# A helical minibinder on a bacterial alpha/beta hydrolase

The starting design was a 70-residue minibinder that laid its third helix across the surface loops of a bacterial alpha/beta hydrolase, with its second helix alongside.

Target sequence: MAEMITLDIAGYHGERVPNTFWRQEKEAEHIAVILPGIGYTCQMPLLFYATRVLQDQGADVLWVEYNQRADFKAQAGAELAQLLNADVGAACQAVLTQRKYRQITIIGKSLGTLAMGALLTTDPRLAQAKAVWLTPLLSRAALCAQIISYGRRSLLVIGTADGHYDPAPLAEIQTATHSELLVIAGANHGMEIAGDVLQSLRAMEQIMQALQTFLSTE

Starting binder: MYDYDVEELRARFAEAYERIDDNPELRERFDRIFGEVLQRLSEDEPLTPSELMDAYDLFDIFMLLEMGVN

The two are predicted to dock like this:
């Protein structure tokens, strides 16, 4: 049974970071931090079901809802990067003082994968984290370099109809990090197979099965 | 999220091309991300609502991260 809480997190420019903290009633040894996209919220299917997978395994889950800030889309370029780094860094600090966690999982969707790339390569508290990259922005060479530089085996999920899909950097990442790649034929950046809701649901099942397996692997 | 039609998407693509005209790297990246959408628009093929929303999401990401339009 998980309780829904809002944490008091001071992020970018000292402003409060919108968030939802799903705290297990019993002491949890696992914390997962969920990083949404621009318009892809934590309530949308990929992140909602990822949260359920984590909760079924007894994890606490923090939704870092920076995309709910009133001024979110007013930030661009370097300012947006600064906002993401500040909010996500502050959120990680806040949850790591809530309980003593033995396992940390970071899941980023789209824009959230940029915050992951920067944070996982610079924050020693996350050196042992499990990373899940959902629809990563692979057209950005800097992100691909950060995934490789982080170096740990990860789970990457992307569709062949996603504008950021590129098999060359995916192969490079797999070779360098031994990461699991789940490439969904026909899925777009929203992880939908256009015009085929049932195949989209089957893709979602495949993704959640891969996530369950990844989280259970030592 | 705004509700946009195909003609608004065309207008946004045209504006973006004008802004990246002198930047071959950004032009190449834009063409790679949006290549299938651009081809379908040039052939007047319809986009499903999911495809249209996806194109707008990718465009918002590109403009915010690559163009610094604010």

At one end of helix 3, binder S50, E51, D54 and L58 met the target loop spanning N188 to A194. Farther along, binder I61, L64 and L65 lay against nonpolar target residues including I38, L111 and L137, flanked by salt bridges to target K73 and R140. Helix 2 supplied I33, beside target G163.

All structures and binding effects described here came from computed models of the complex, and none was measured. Each variant was made from the best design so far, called the template, and compared with it. Mutations always refer to the binder.

## Along helix 3

The first variant combined D54Y and E66W. D54 had touched target N188 and hydrogen-bonded to the backbone of H189 and G190, while E66 paired with target R140. The modelled interaction got stronger, and this became the template. Y54 spread over the same loop, reached target Y40 and hydrogen-bonded to E192; W66 lay against target S139 and R140. Broader packing may have outweighed the lost polar bonds, though neither mutation could be credited alone.

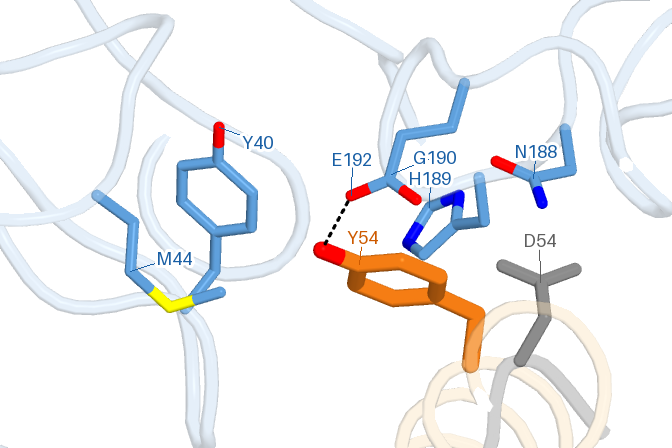
D54Y beside target Y40, H189 and E192, with the old side chain gray, the new one orange and target residues blue. Each close-up shows one of several predicted models, with close polar atoms joined by dashes; the text follows the consensus of the predictions, so the two can differ.

L65A shortened a leucine resting on target L114, and G68S changed a loop residue with no steady partner. The predicted loss was large. A65 made a backbone hydrogen bond to target R140 and S68 touched target A78, probably poor compensation for the leucine's nonpolar bulk.

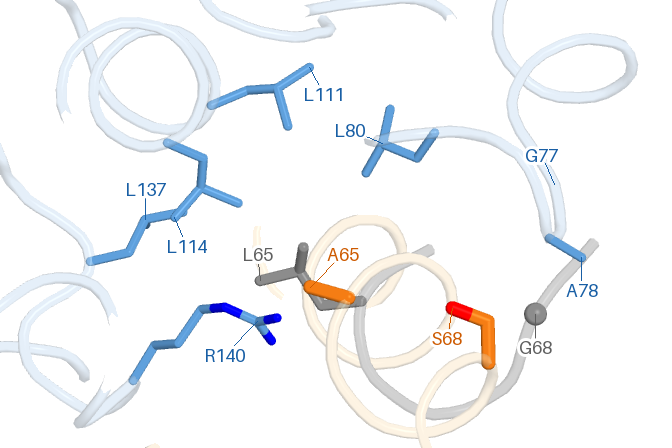
L65A and G68S near target A78, L114 and R140.

L58A trimmed the side chain lying against target H189. It was expected to reduce affinity sharply. The binder could no longer be placed reliably, suggesting that a methyl group was too small to support this contact.

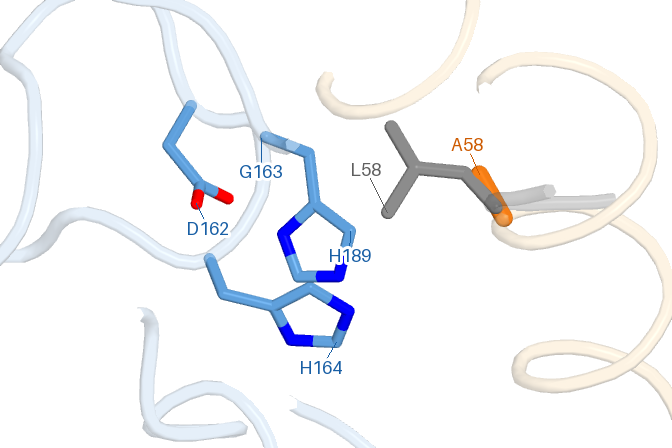
L58A near target H164 and H189.

D57E lengthened an acid that hydrogen-bonded to the backbone of target G39. This was predicted to stabilize the complex and was carried forward. E57 kept the bond and also packed against G39, perhaps thanks to its extra methylene. Elsewhere, binder T48 met target A194, while Y54 let go of target E192.

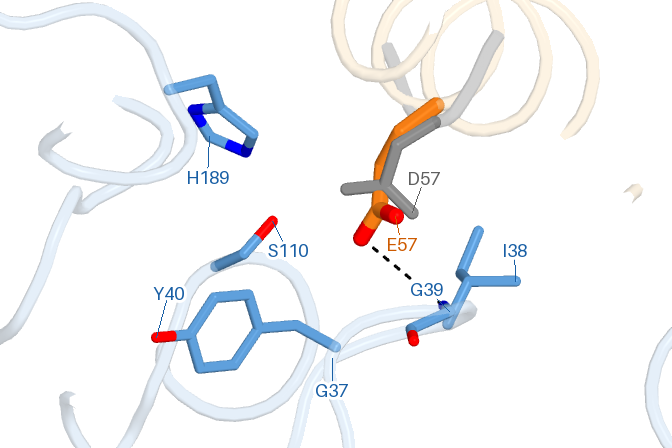
D57E beside target I38, G39 and Y40.

L64R put a charge in place of a leucine touching target I38, A76 and L80. The modelled interaction became much weaker, with no dependable binding arrangement. This template apparently accommodated the arginine poorly, but there were no contacts to show why.

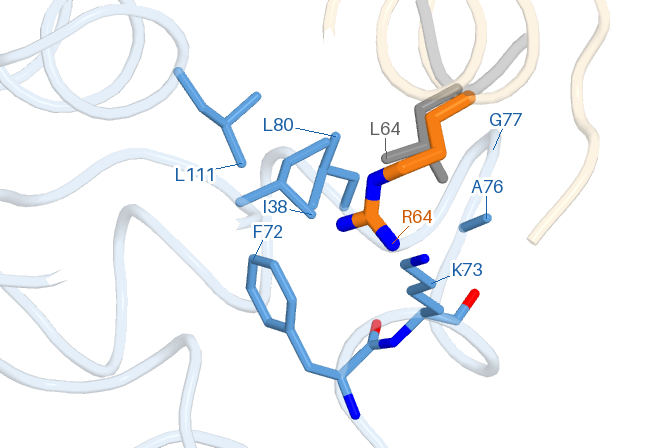
L64R laid onto the earlier design's pose, near target I38, A76 and L80.

Y54H and L65Y came together. Y54 had covered target Y40, H189 and G190, and L65 had touched target L114. The result was a predicted loss. H54 kept those partners and added target N188, while Y65 reached target L80, A81, L111, L114 and R140. Binder L64, however, lost target I38, so the added contacts may have disturbed the neighboring fit.

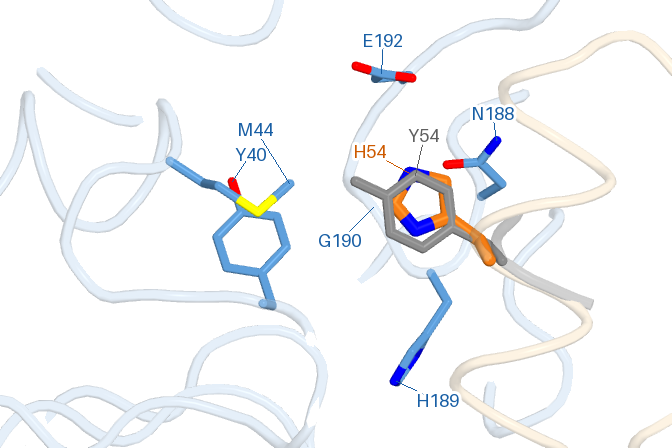
Y54H beside target Y40, N188 and H189.

## The H189 loop and the rim of the interface

R32E reversed a helix 2 charge that grazed target G163, and N70M replaced the terminal residue, then without a lasting contact. Together they were predicted to destabilize the complex severely, and its geometry became uncertain. Repulsion between E32 and nearby target D166 was one possible cause.

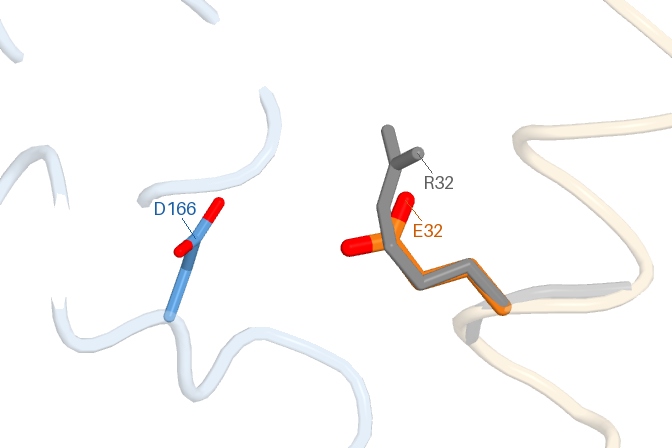
R32E near target D166.

Y54F removed the hydroxyl from the ring on target Y40, H189 and G190, while N70L altered the free terminus. The pair was expected to reduce affinity. F54 retained the ring's partners and L70 touched target K73, but binder T48 left target A194. The hydroxyl may have mattered, although its effect was not isolated.

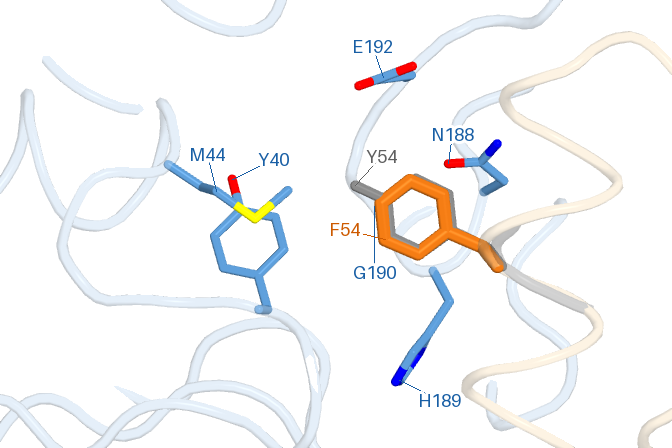
Y54F beside target Y40, H189 and G190.

R29V replaced an arginine that brushed target S139, and L58V shortened the leucine on target H189. Predicted binding was essentially unchanged, and the template stayed. V29 had no regular partner, but V58 still met H189, suggesting that a smaller branched side chain could serve where alanine had not.

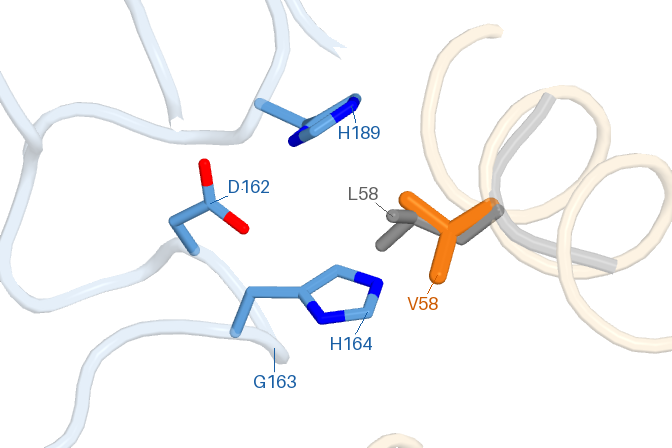
L58V near target H164 and H189.

M1I changed a residue outside the interface, and E51Y replaced the glutamate against target A194. A large predicted loss followed. I1 remained uninvolved, and Y51 only skimmed target N188. Binder S50 lost its hydrogen bond to N188, and Y54 traded target H189 for M44 and E192. The new ring may have unseated this end of the helix.

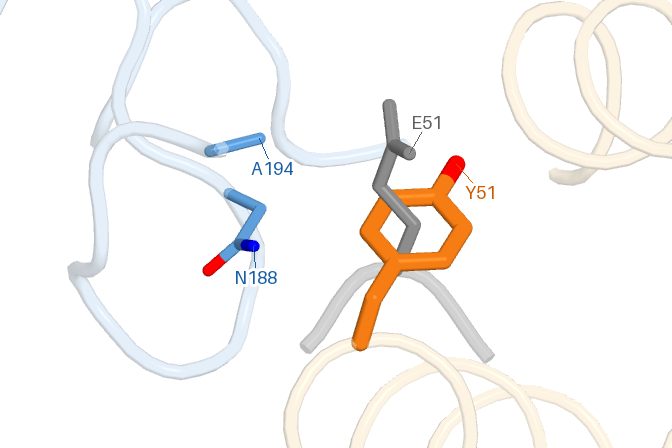
E51Y near target N188 and A194.

With L58R, the leucine on target H189 gave way to a long, charged side chain. Expected affinity fell steeply, and no clear placement emerged. The site probably suited a compact nonpolar group better.

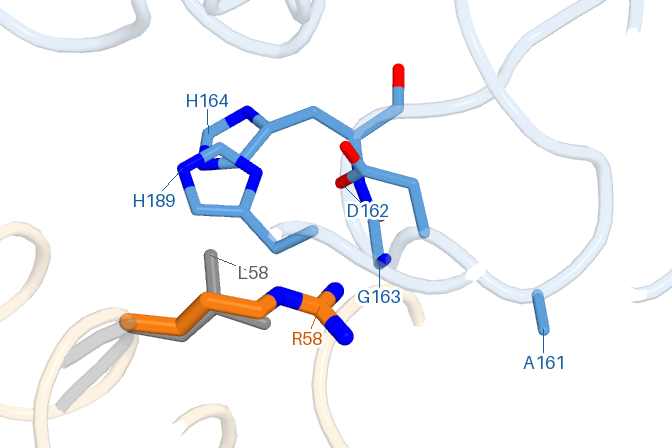
L58R laid onto the earlier design's pose, near target D162, H164 and H189.

E51I and L58H altered the contacts with target A194 and H189, respectively. The modelled interaction weakened greatly, leaving the binder's position unresolved. A polar ring at 58 was a plausible cause, but E51I could also have contributed.

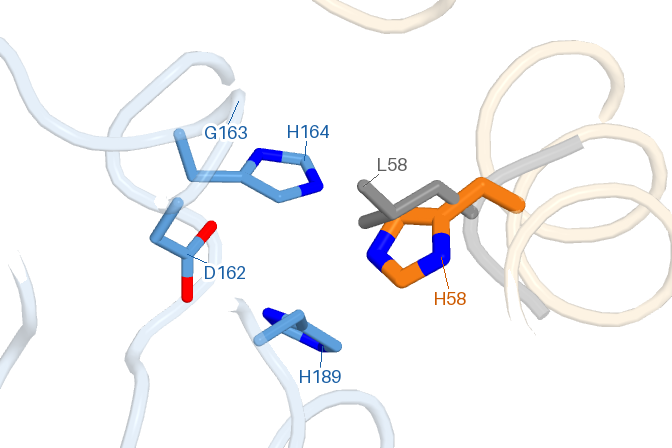
L58H near target H164 and H189.

## Around the I38 and S139 loops

E57L removed the acid bonded to target G39, and I61V shortened an isoleucine touching target I38, L137 and H189. This variant was predicted to destabilize the complex greatly and could not be positioned with confidence. Losing the hydrogen bond, the central packing or both could explain it.

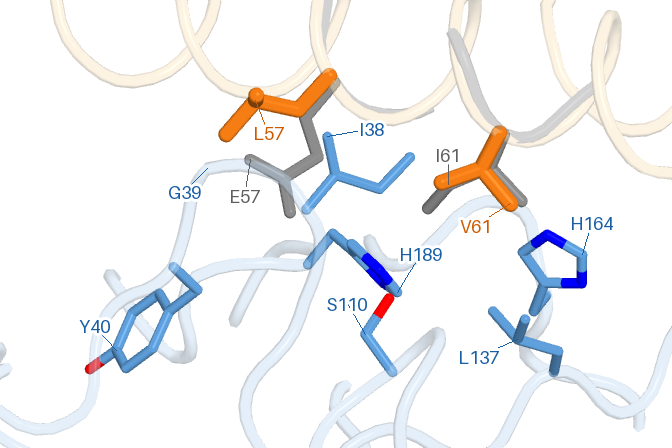
I61V and E57L laid onto the earlier design's pose, near target I38, G39, L137 and H189.

S42A changed a helix 2 residue with no persistent target contact. The modelled interaction stayed about the same, and the mutation was not kept. A42 likewise found no partner, which probably explained the indifference.

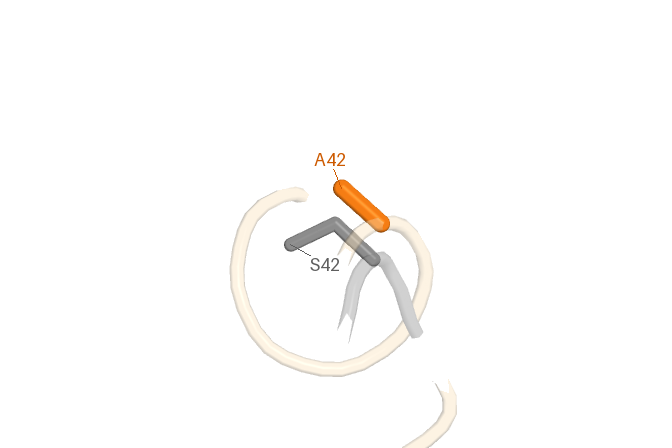
S42A, with no target residue close enough to be drawn.

I33S put a small polar group in place of the isoleucine on target S139 and G163. The predicted loss was severe, and no trustworthy arrangement remained. Helix 2 likely needed this bulk to brace against the target.

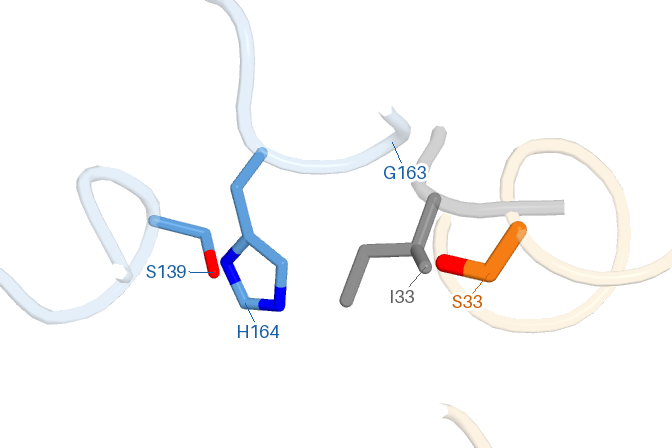
I33S near target S139, G163 and H164.

L64R was then paired with W66D. L64 had rested on target I38, A76 and L80, and W66 on target S139, R140 and H164. The combination was expected to enhance affinity and became the template. R64 lay along target I38, F72, K73 and A76, hydrogen-bonded to the backbone of F72 and Q75, and bonded through its own backbone to G77. D66 formed a salt bridge with target R140, although binder E57 lost its bond to target G39 and binder D60 its bridge to target K73.

Because L64R alone had brought a large predicted loss, its outcome depended on position 66. The acid may have favored a seating in which arginine could reach the target backbone. W66D was never tried alone, so the arginine's own benefit remained uncertain.

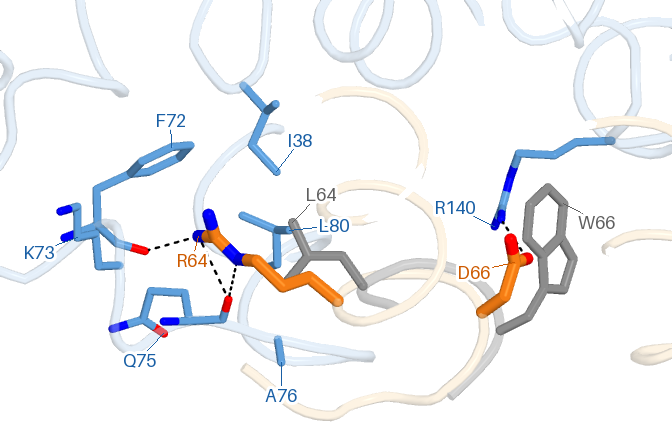
L64R and W66D near target I38, F72, Q75 and R140.

## What the target surface asks of a binder

That last variant was the best overall. It carried D54Y, D57E, L64R and E66D, a large predicted gain over the start, and its interface was modelled with confidence.

Final binder: MYDYDVEELRARFAEAYERIDDNPELRERFDRIFGEVLQRLSEDEPLTPSELMYAYELFDIFMRLDMGVN

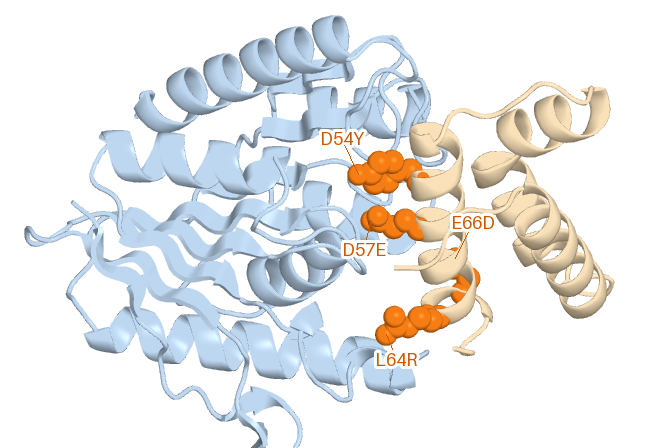
The final complex, with the target pale blue, the binder pale orange and side chains that differ from the start as orange spheres.

The predictions favored a core of branched nonpolar binder residues: isoleucine at 33 against target S139 and G163, leucine or valine at 58 against target H189 and, on the evidence of paired mutations, I61 against target I38 and L137 and L65 against target L114. Around this core they favored tyrosine at 54 beside target Y40, glutamate over aspartate at 57, and retention of E51 by target A194, next to the hydrogen-bonding binder S50. Arginine at 64 was favored only together with aspartate at 66, facing target R140.

They argued against stripping bulk from the core, placing polar or charged groups at 33 or 58 and, less certainly, putting an acid at 32, where the final design's arginine paired with target D166. Additional contacts alone did not ensure a predicted gain.